# Designing a minibinder for a bacterial cyclophilin-like domain

The target is a bacterial cyclophilin-like domain-containing protein.

Target sequence: MSAACPAAAAEKLTITVTVAGKSFTIVLDDSVTTRALTARLPLELRMSDLNGNEKYAALGAPLPTRSERPGQIRAGDFMLFGDDCLVLFYETFPSAYSYTHLGRADDPEGLSQALGDGDVTVLFERKR

Starting binder sequence: SAEKLLEKVKEKFTPNEIAYLKMHMKAQGVEFSENELENISEEVIDLLKKMLDKHGIEYEEDELPEVLAFIYLNQ

This is the structural model for those sequences.
């Protein structure tokens, strides 16, 4: 059998999101944007609720963008709106807006339940 | 009055809400030209209304463009 060591550069990017003492995983895209975001972690953000669909927070400093229209937002999507607003979506709905896609939660229903109604503090950390 | 509405917005809106409104205005093509906002969309107005409602702030429809102009131009 060949060496079992695959290309070492294929490391999967994940982060831990902690809400109300419960931890969840977001699998990140591998991009200039997500590398810039992870370089700023850990981040503890007081996230605002909008319309029972999403939690959002401004970073205060821009990230690189590659905005695209997803057409549909899905619960668990993790996005950058504009150049500095992180958005955790916890409902599925059509959207005409453009986002830079950052990743997705691997347990969207569990995350949605933990996020709850209204504003919430979310801790974003690297997961090695 | 728009002045009183602006005072409540300055007092109650968070940096998150300001940034989110700014980004939505930019995404909808709102621009400041010749001392007024152009291309204010119904979607941006509705977003502002939702945020005002969240804070329990009463408003008149004709006050909303001035609030958006303030948000667009500040910070």

All structures and binding outcomes described here come from computation, and none has been measured.

## Helix 2 and the target's strands

What does N16Y do to the starting binder?

Prediction: The calculation disfavors it, so the starting binder remains the working design. Binder Asn16 hydrogen-bonds to target Ser48 and the backbone of Arg46, Tyr56 and Ala58, while resting against Tyr56 and Ala57. The tyrosine variant cannot be placed reliably, probably because a bulky ring cannot replace a small amide that both donates and accepts hydrogen bonds.

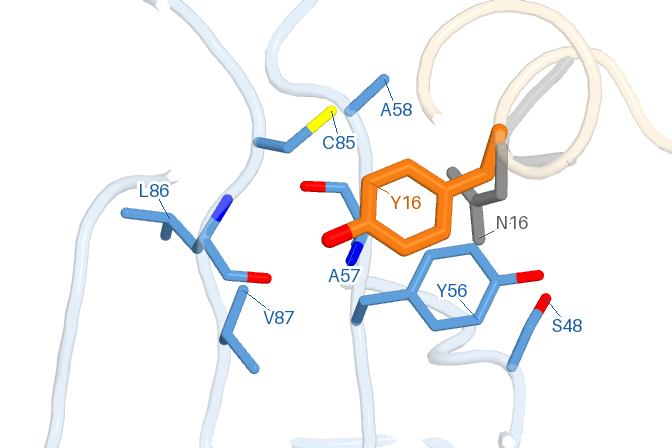
N16Y laid onto the earlier pose, with the old side chain gray, the new one orange and target residues, including Ser48, Tyr56 and Ala58, blue. Here and below, any dashes link polar atoms that lie close in one sampled model; a bond that most other predictions lack is treated as absent in the text.

How does A19V, one helical turn along, fare?

Prediction: Predicted affinity increases, and A19V enters the working design. Binder Ala19 only grazes target Ala58 and Cys85, whereas valine sits against both. Its extra methyl groups appear to fill a small gap.

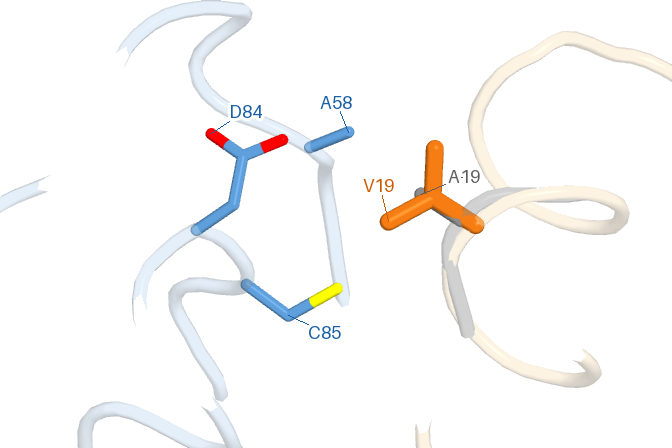
A19V beside target Ala58, Asp84 and Cys85.

What happens with V19I?

Prediction: This variant is expected to be a weaker binder, so Val19 stays. Isoleucine keeps the contact with target Ala58 but loses Cys85, and binder Ala27 parts from target Phe81. Valine outperforms both a smaller and a larger residue, which suggests a space of limited size.

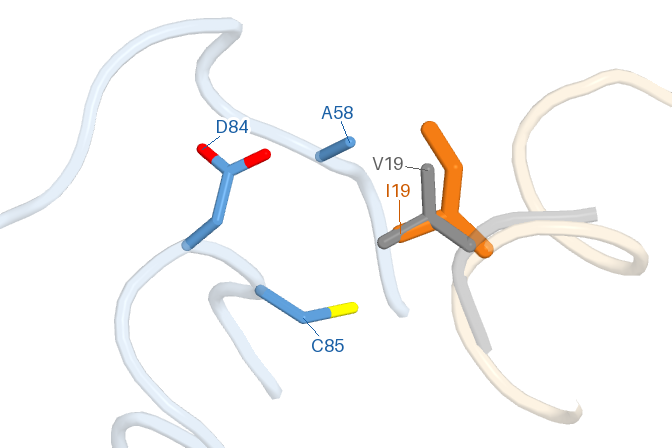
V19I with target Ala58, Asp84 and Cys85.

What is the effect of Y20D+Q28E, which adds two acidic side chains?

Prediction: Predicted affinity decreases, and neither mutation is kept. Binder Tyr20 lies against target Leu50, Tyr56, Phe81 and Cys85 and hydrogen-bonds to Glu54. Aspartate offers only a hydrogen bond to target Tyr56. Binder Gln28 touches and hydrogen-bonds to target Tyr97, whereas glutamate finds no lasting partner. The binder also sits differently. Removing a ring from a largely nonpolar patch is plausibly costly, but the two mutations' effects cannot be separated.

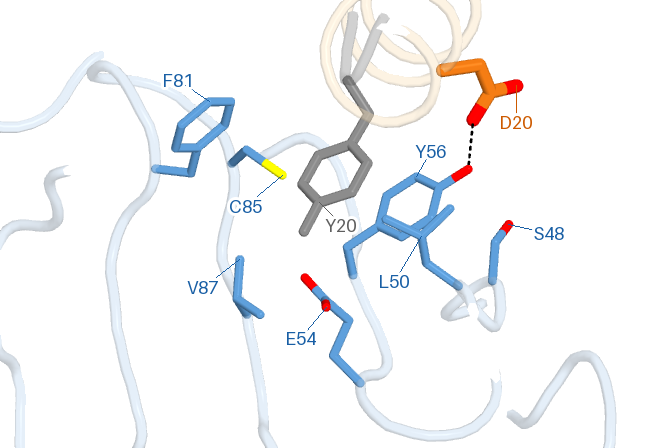
Y20D among target Leu50, Glu54, Tyr56, Phe81 and Cys85.

## Helix 3 and target Asp119

How does K54R, which keeps the positive charge, compare?

Prediction: It is strongly disfavored by the calculation, and lysine stays. Binder Lys54 forms a salt bridge with target Asp119, while the arginine variant has no dependable binding position. Charge alone seems insufficient, perhaps because arginine's broad, flat tip needs a different geometry.

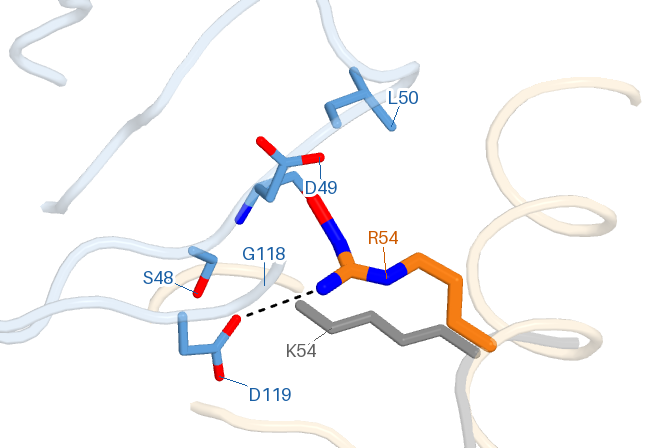
K54R near target Asp49, Gly118 and Asp119.

And K54V?

Prediction: A much weaker binder is expected, so the mutation is dropped. Valine is short and uncharged and cannot reproduce the salt bridge to target Asp119. That may be why the binder's placement becomes uncertain.

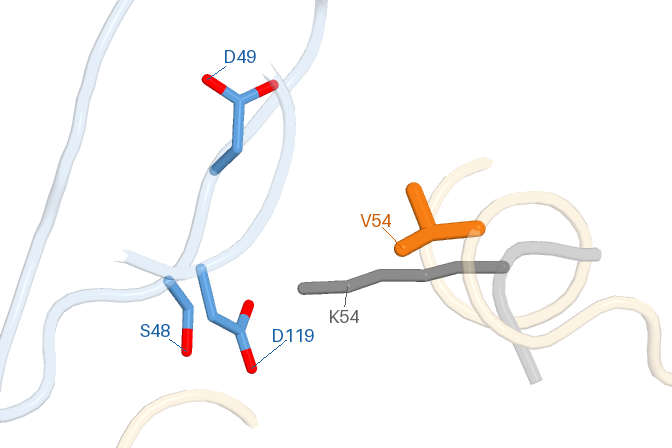
K54V near target Ser48, Asp49 and Asp119.

## Helix 2 and the target's aromatic residues

What does A27I change?

Prediction: Predicted affinity is about the same, and Ala27 is retained. Alanine contacts target Phe81 and Tyr97, but isoleucine contacts only Phe81. Binder Val19 also loses touch with target Cys85, and binder Gln28 loses its hydrogen bond to target Tyr97. The contacts do not explain why these losses leave the outcome level.

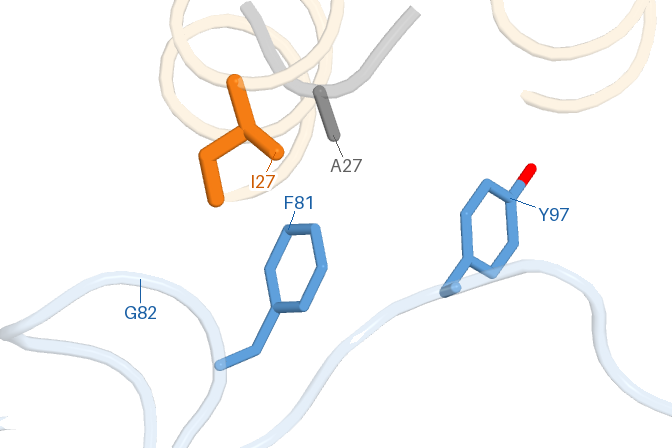
A27I beside target Phe81, Gly82 and Tyr97.

How does the design respond to E17L?

Prediction: Computed affinity decreases sharply, so Glu17 stays. This binder glutamate merely brushes target Tyr56, yet the leucine variant yields no trustworthy complex. So light a contact does not account for so large an effect.

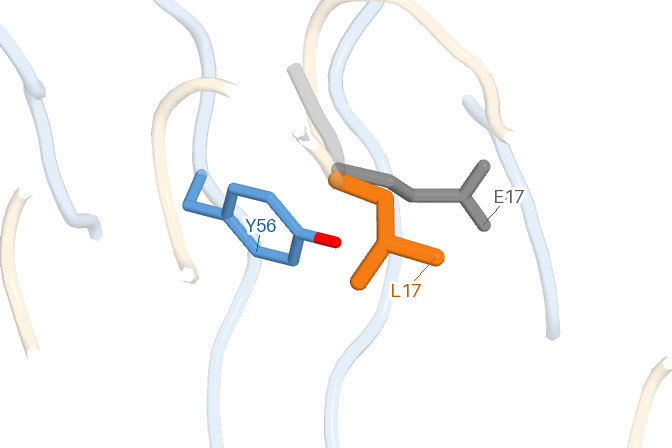
E17L next to target Tyr56.

What follows from Q28H?

Prediction: The calculation favors it, and His28 joins the working design. Like glutamine, histidine touches and hydrogen-bonds to target Tyr97, although binder Ala27 loses contact with target Phe81. A rigid ring may fit against the tyrosine better while still providing a polar partner.

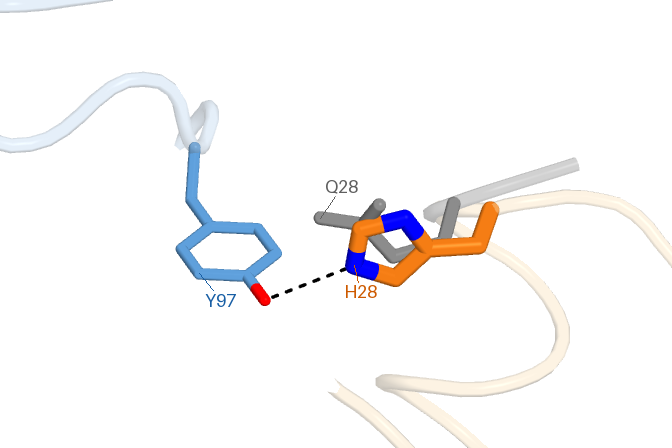
Q28H next to target Tyr97.

What about H28I at the same site?

Prediction: The variant is expected to bind more weakly, and His28 remains. Isoleucine still leans on target Tyr97, and binder Ala27 regains target Phe81, but the hydrogen bond is gone. This suggests that nonpolar contact alone serves position 28 less well.

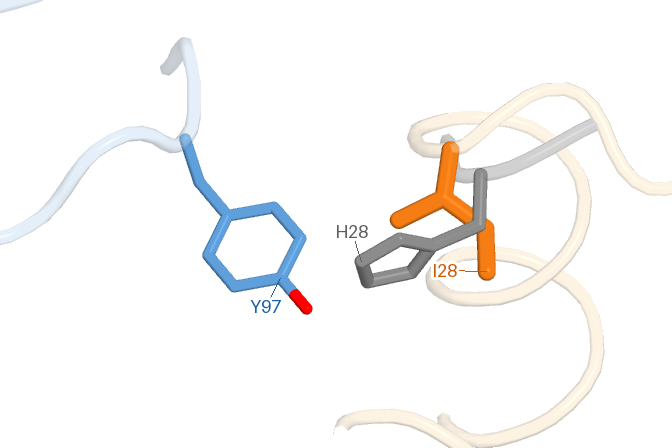
H28I beside target Tyr97.

## Around the target strand from Arg46 to Leu50

How does K50H in helix 3 fare?

Prediction: The calculation has no clear preference, so Lys50 stays. The binder's lysine touches and hydrogen-bonds to target Asn51, while histidine rests on target Leu50 instead. One interaction may roughly compensate for the other.

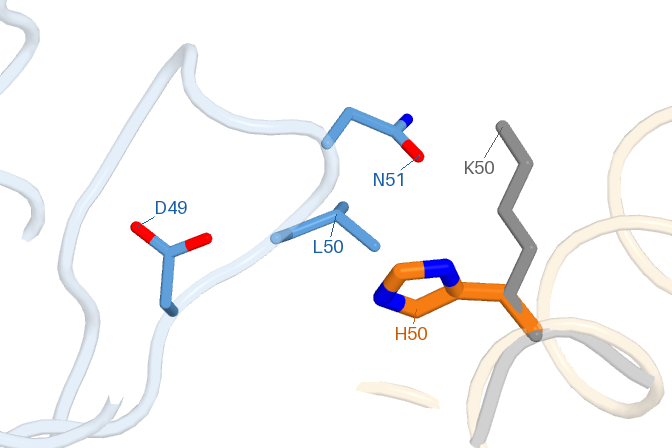
K50H with target Asp49, Leu50 and Asn51.

What does N16D, an amide-to-acid mutation in helix 2, do?

Prediction: Predicted affinity decreases greatly, and Asn16 is kept. The aspartate variant cannot be positioned with confidence. Aspartate has nearly asparagine's shape, but it adds a charge and cannot donate hydrogen bonds to the target backbone. Together with N16Y, this suggests that the site around target Ser48 needs both the amide's size and its chemistry.

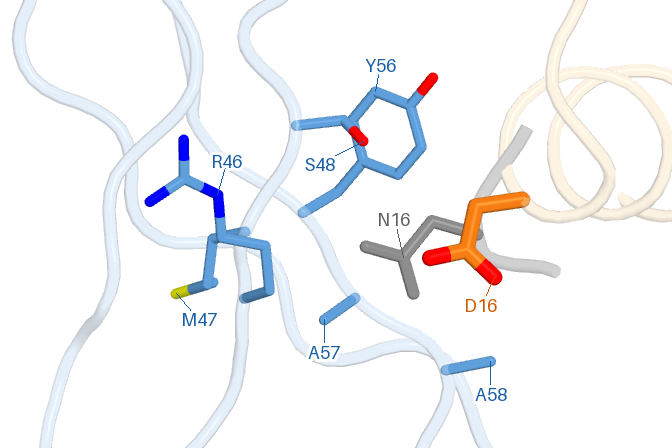
N16D among target Arg46, Ser48, Tyr56 and Ala58.

What happens with K54Y?

Prediction: The calculation strongly disfavors it, leaving Lys54 in place. Tyrosine has no positive charge to pair with target Asp119, and no reliable bound arrangement emerges. Taken with arginine and valine, it points to a need for lysine's particular combination of charge and slender reach.

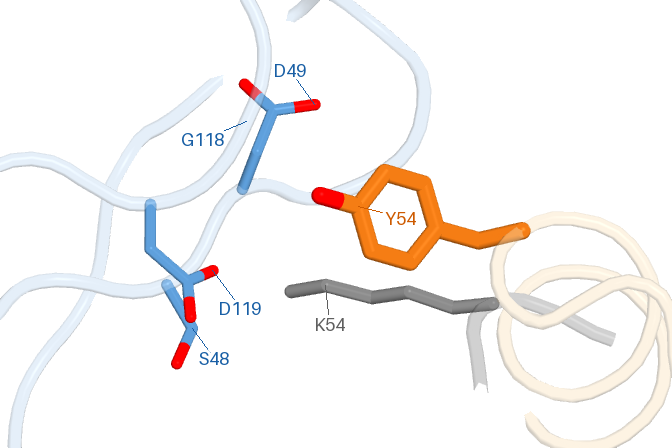
K54Y near target Asp49, Gly118 and Asp119.

## Helix 2 at target Phe81

What is the effect of M23A?

Prediction: A stronger binder is expected, and M23A is carried forward. Binder Met23 contacts target Phe81 and Gly82, whereas alanine keeps only Phe81. The contacts alone do not explain the gain, though a small side chain might relieve crowding, and alanine generally supports helices.

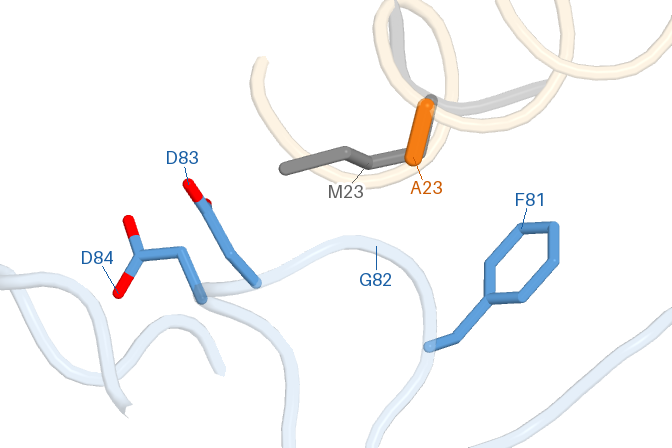
M23A beside target Phe81, Gly82, Asp83 and Asp84.

## The rim of the interface and beyond

How does D46N in helix 3 compare?

Prediction: Modelled affinity is essentially unchanged, and the binder keeps Asp46. Neither aspartate nor asparagine makes sustained contact with the target, which is consistent with this charge mattering little.

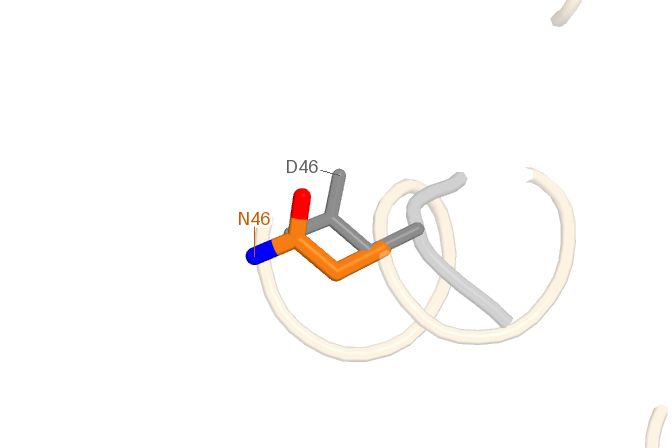
D46N, with no target residue close enough to draw.

What does I18Y+E36K do?

Prediction: Predicted affinity increases, and both mutations enter the working design. Binder position 18 lies in helix 2 and position 36 in strand 2, and neither engages the target consistently before or after. The effect may be indirect, through the fold or overall charge, and neither mutation can be credited alone.

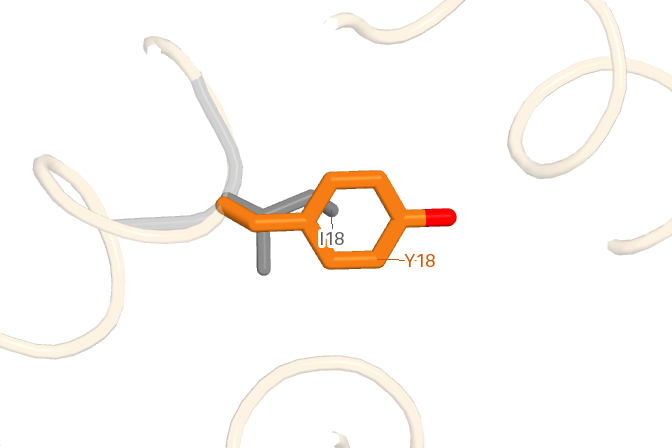
I18Y, with no target residue near enough to show.

How does I40V+K50V fare?

Prediction: It is expected to bind about as well as the working design and is not adopted. Binder position 40, in a loop, has no lasting target contact with either residue. Binder Val50 gives up lysine's hydrogen bond and only skims target Leu50 and Asn51. Meanwhile, binder Lys54 gains a hydrogen bond to the backbone of target Asp49, and binder Val19 loses contact with target Asp84. These changes may offset one another.

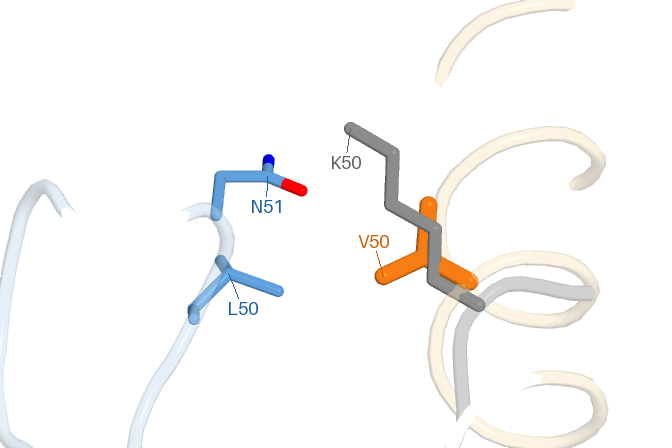
K50V near target Leu50 and Asn51.

## The whole interface

The best design overall carries I18Y+A19V+M23A+Q28H+E36K. It is expected to be a much stronger binder than the starting design, and its interface is modelled with confidence.

Final binder sequence: SAEKLLEKVKEKFTPNEYVYLKAHMKAHGVEFSENKLENISEEVIDLLKKMLDKHGIEYEEDELPEVLAFIYLNQ

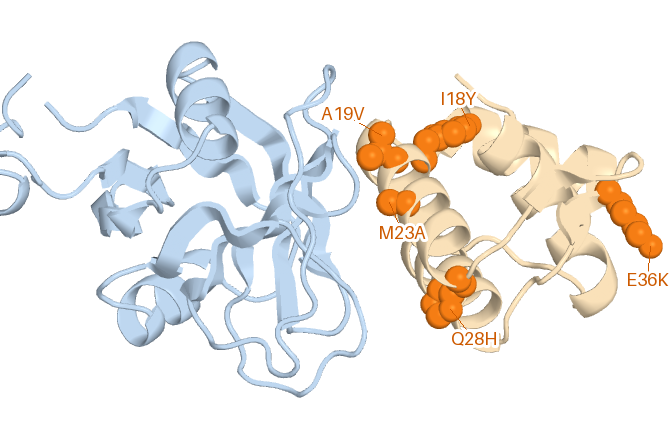
The final complex, with the target pale blue, the binder pale orange and side chains that differ from the start as orange spheres.

The predictions favor two polar anchors on the binder: asparagine at 16, bonding to target Ser48 and nearby strand backbone, and lysine at 54, pairing with target Asp119. Binder Tyr20 covers the target patch of Leu50, Tyr56, Phe81, Cys85 and Val87 and hydrogen-bonds to Glu54, although its only replacement comes in a double mutation. Binder His24 rests against target Phe81 and Tyr97, and binder Leu47 against target Leu50, but neither is varied.

Around this core, the calculation prefers a compact valine at 19, a small alanine at 23 and a hydrogen-bonding histidine at 28. It also favors binder Tyr18 and Lys36 as a pair, and tolerates the mutations tried at 27, 40, 46 and 50.

The predictions argue against isoleucine at 19 or 28, acidic residues at 20 and 28 together, and leucine in place of binder Glu17, despite that residue's slight contact. They also argue strongly against replacing binder Asn16 or Lys54, even with close relatives such as aspartate and arginine.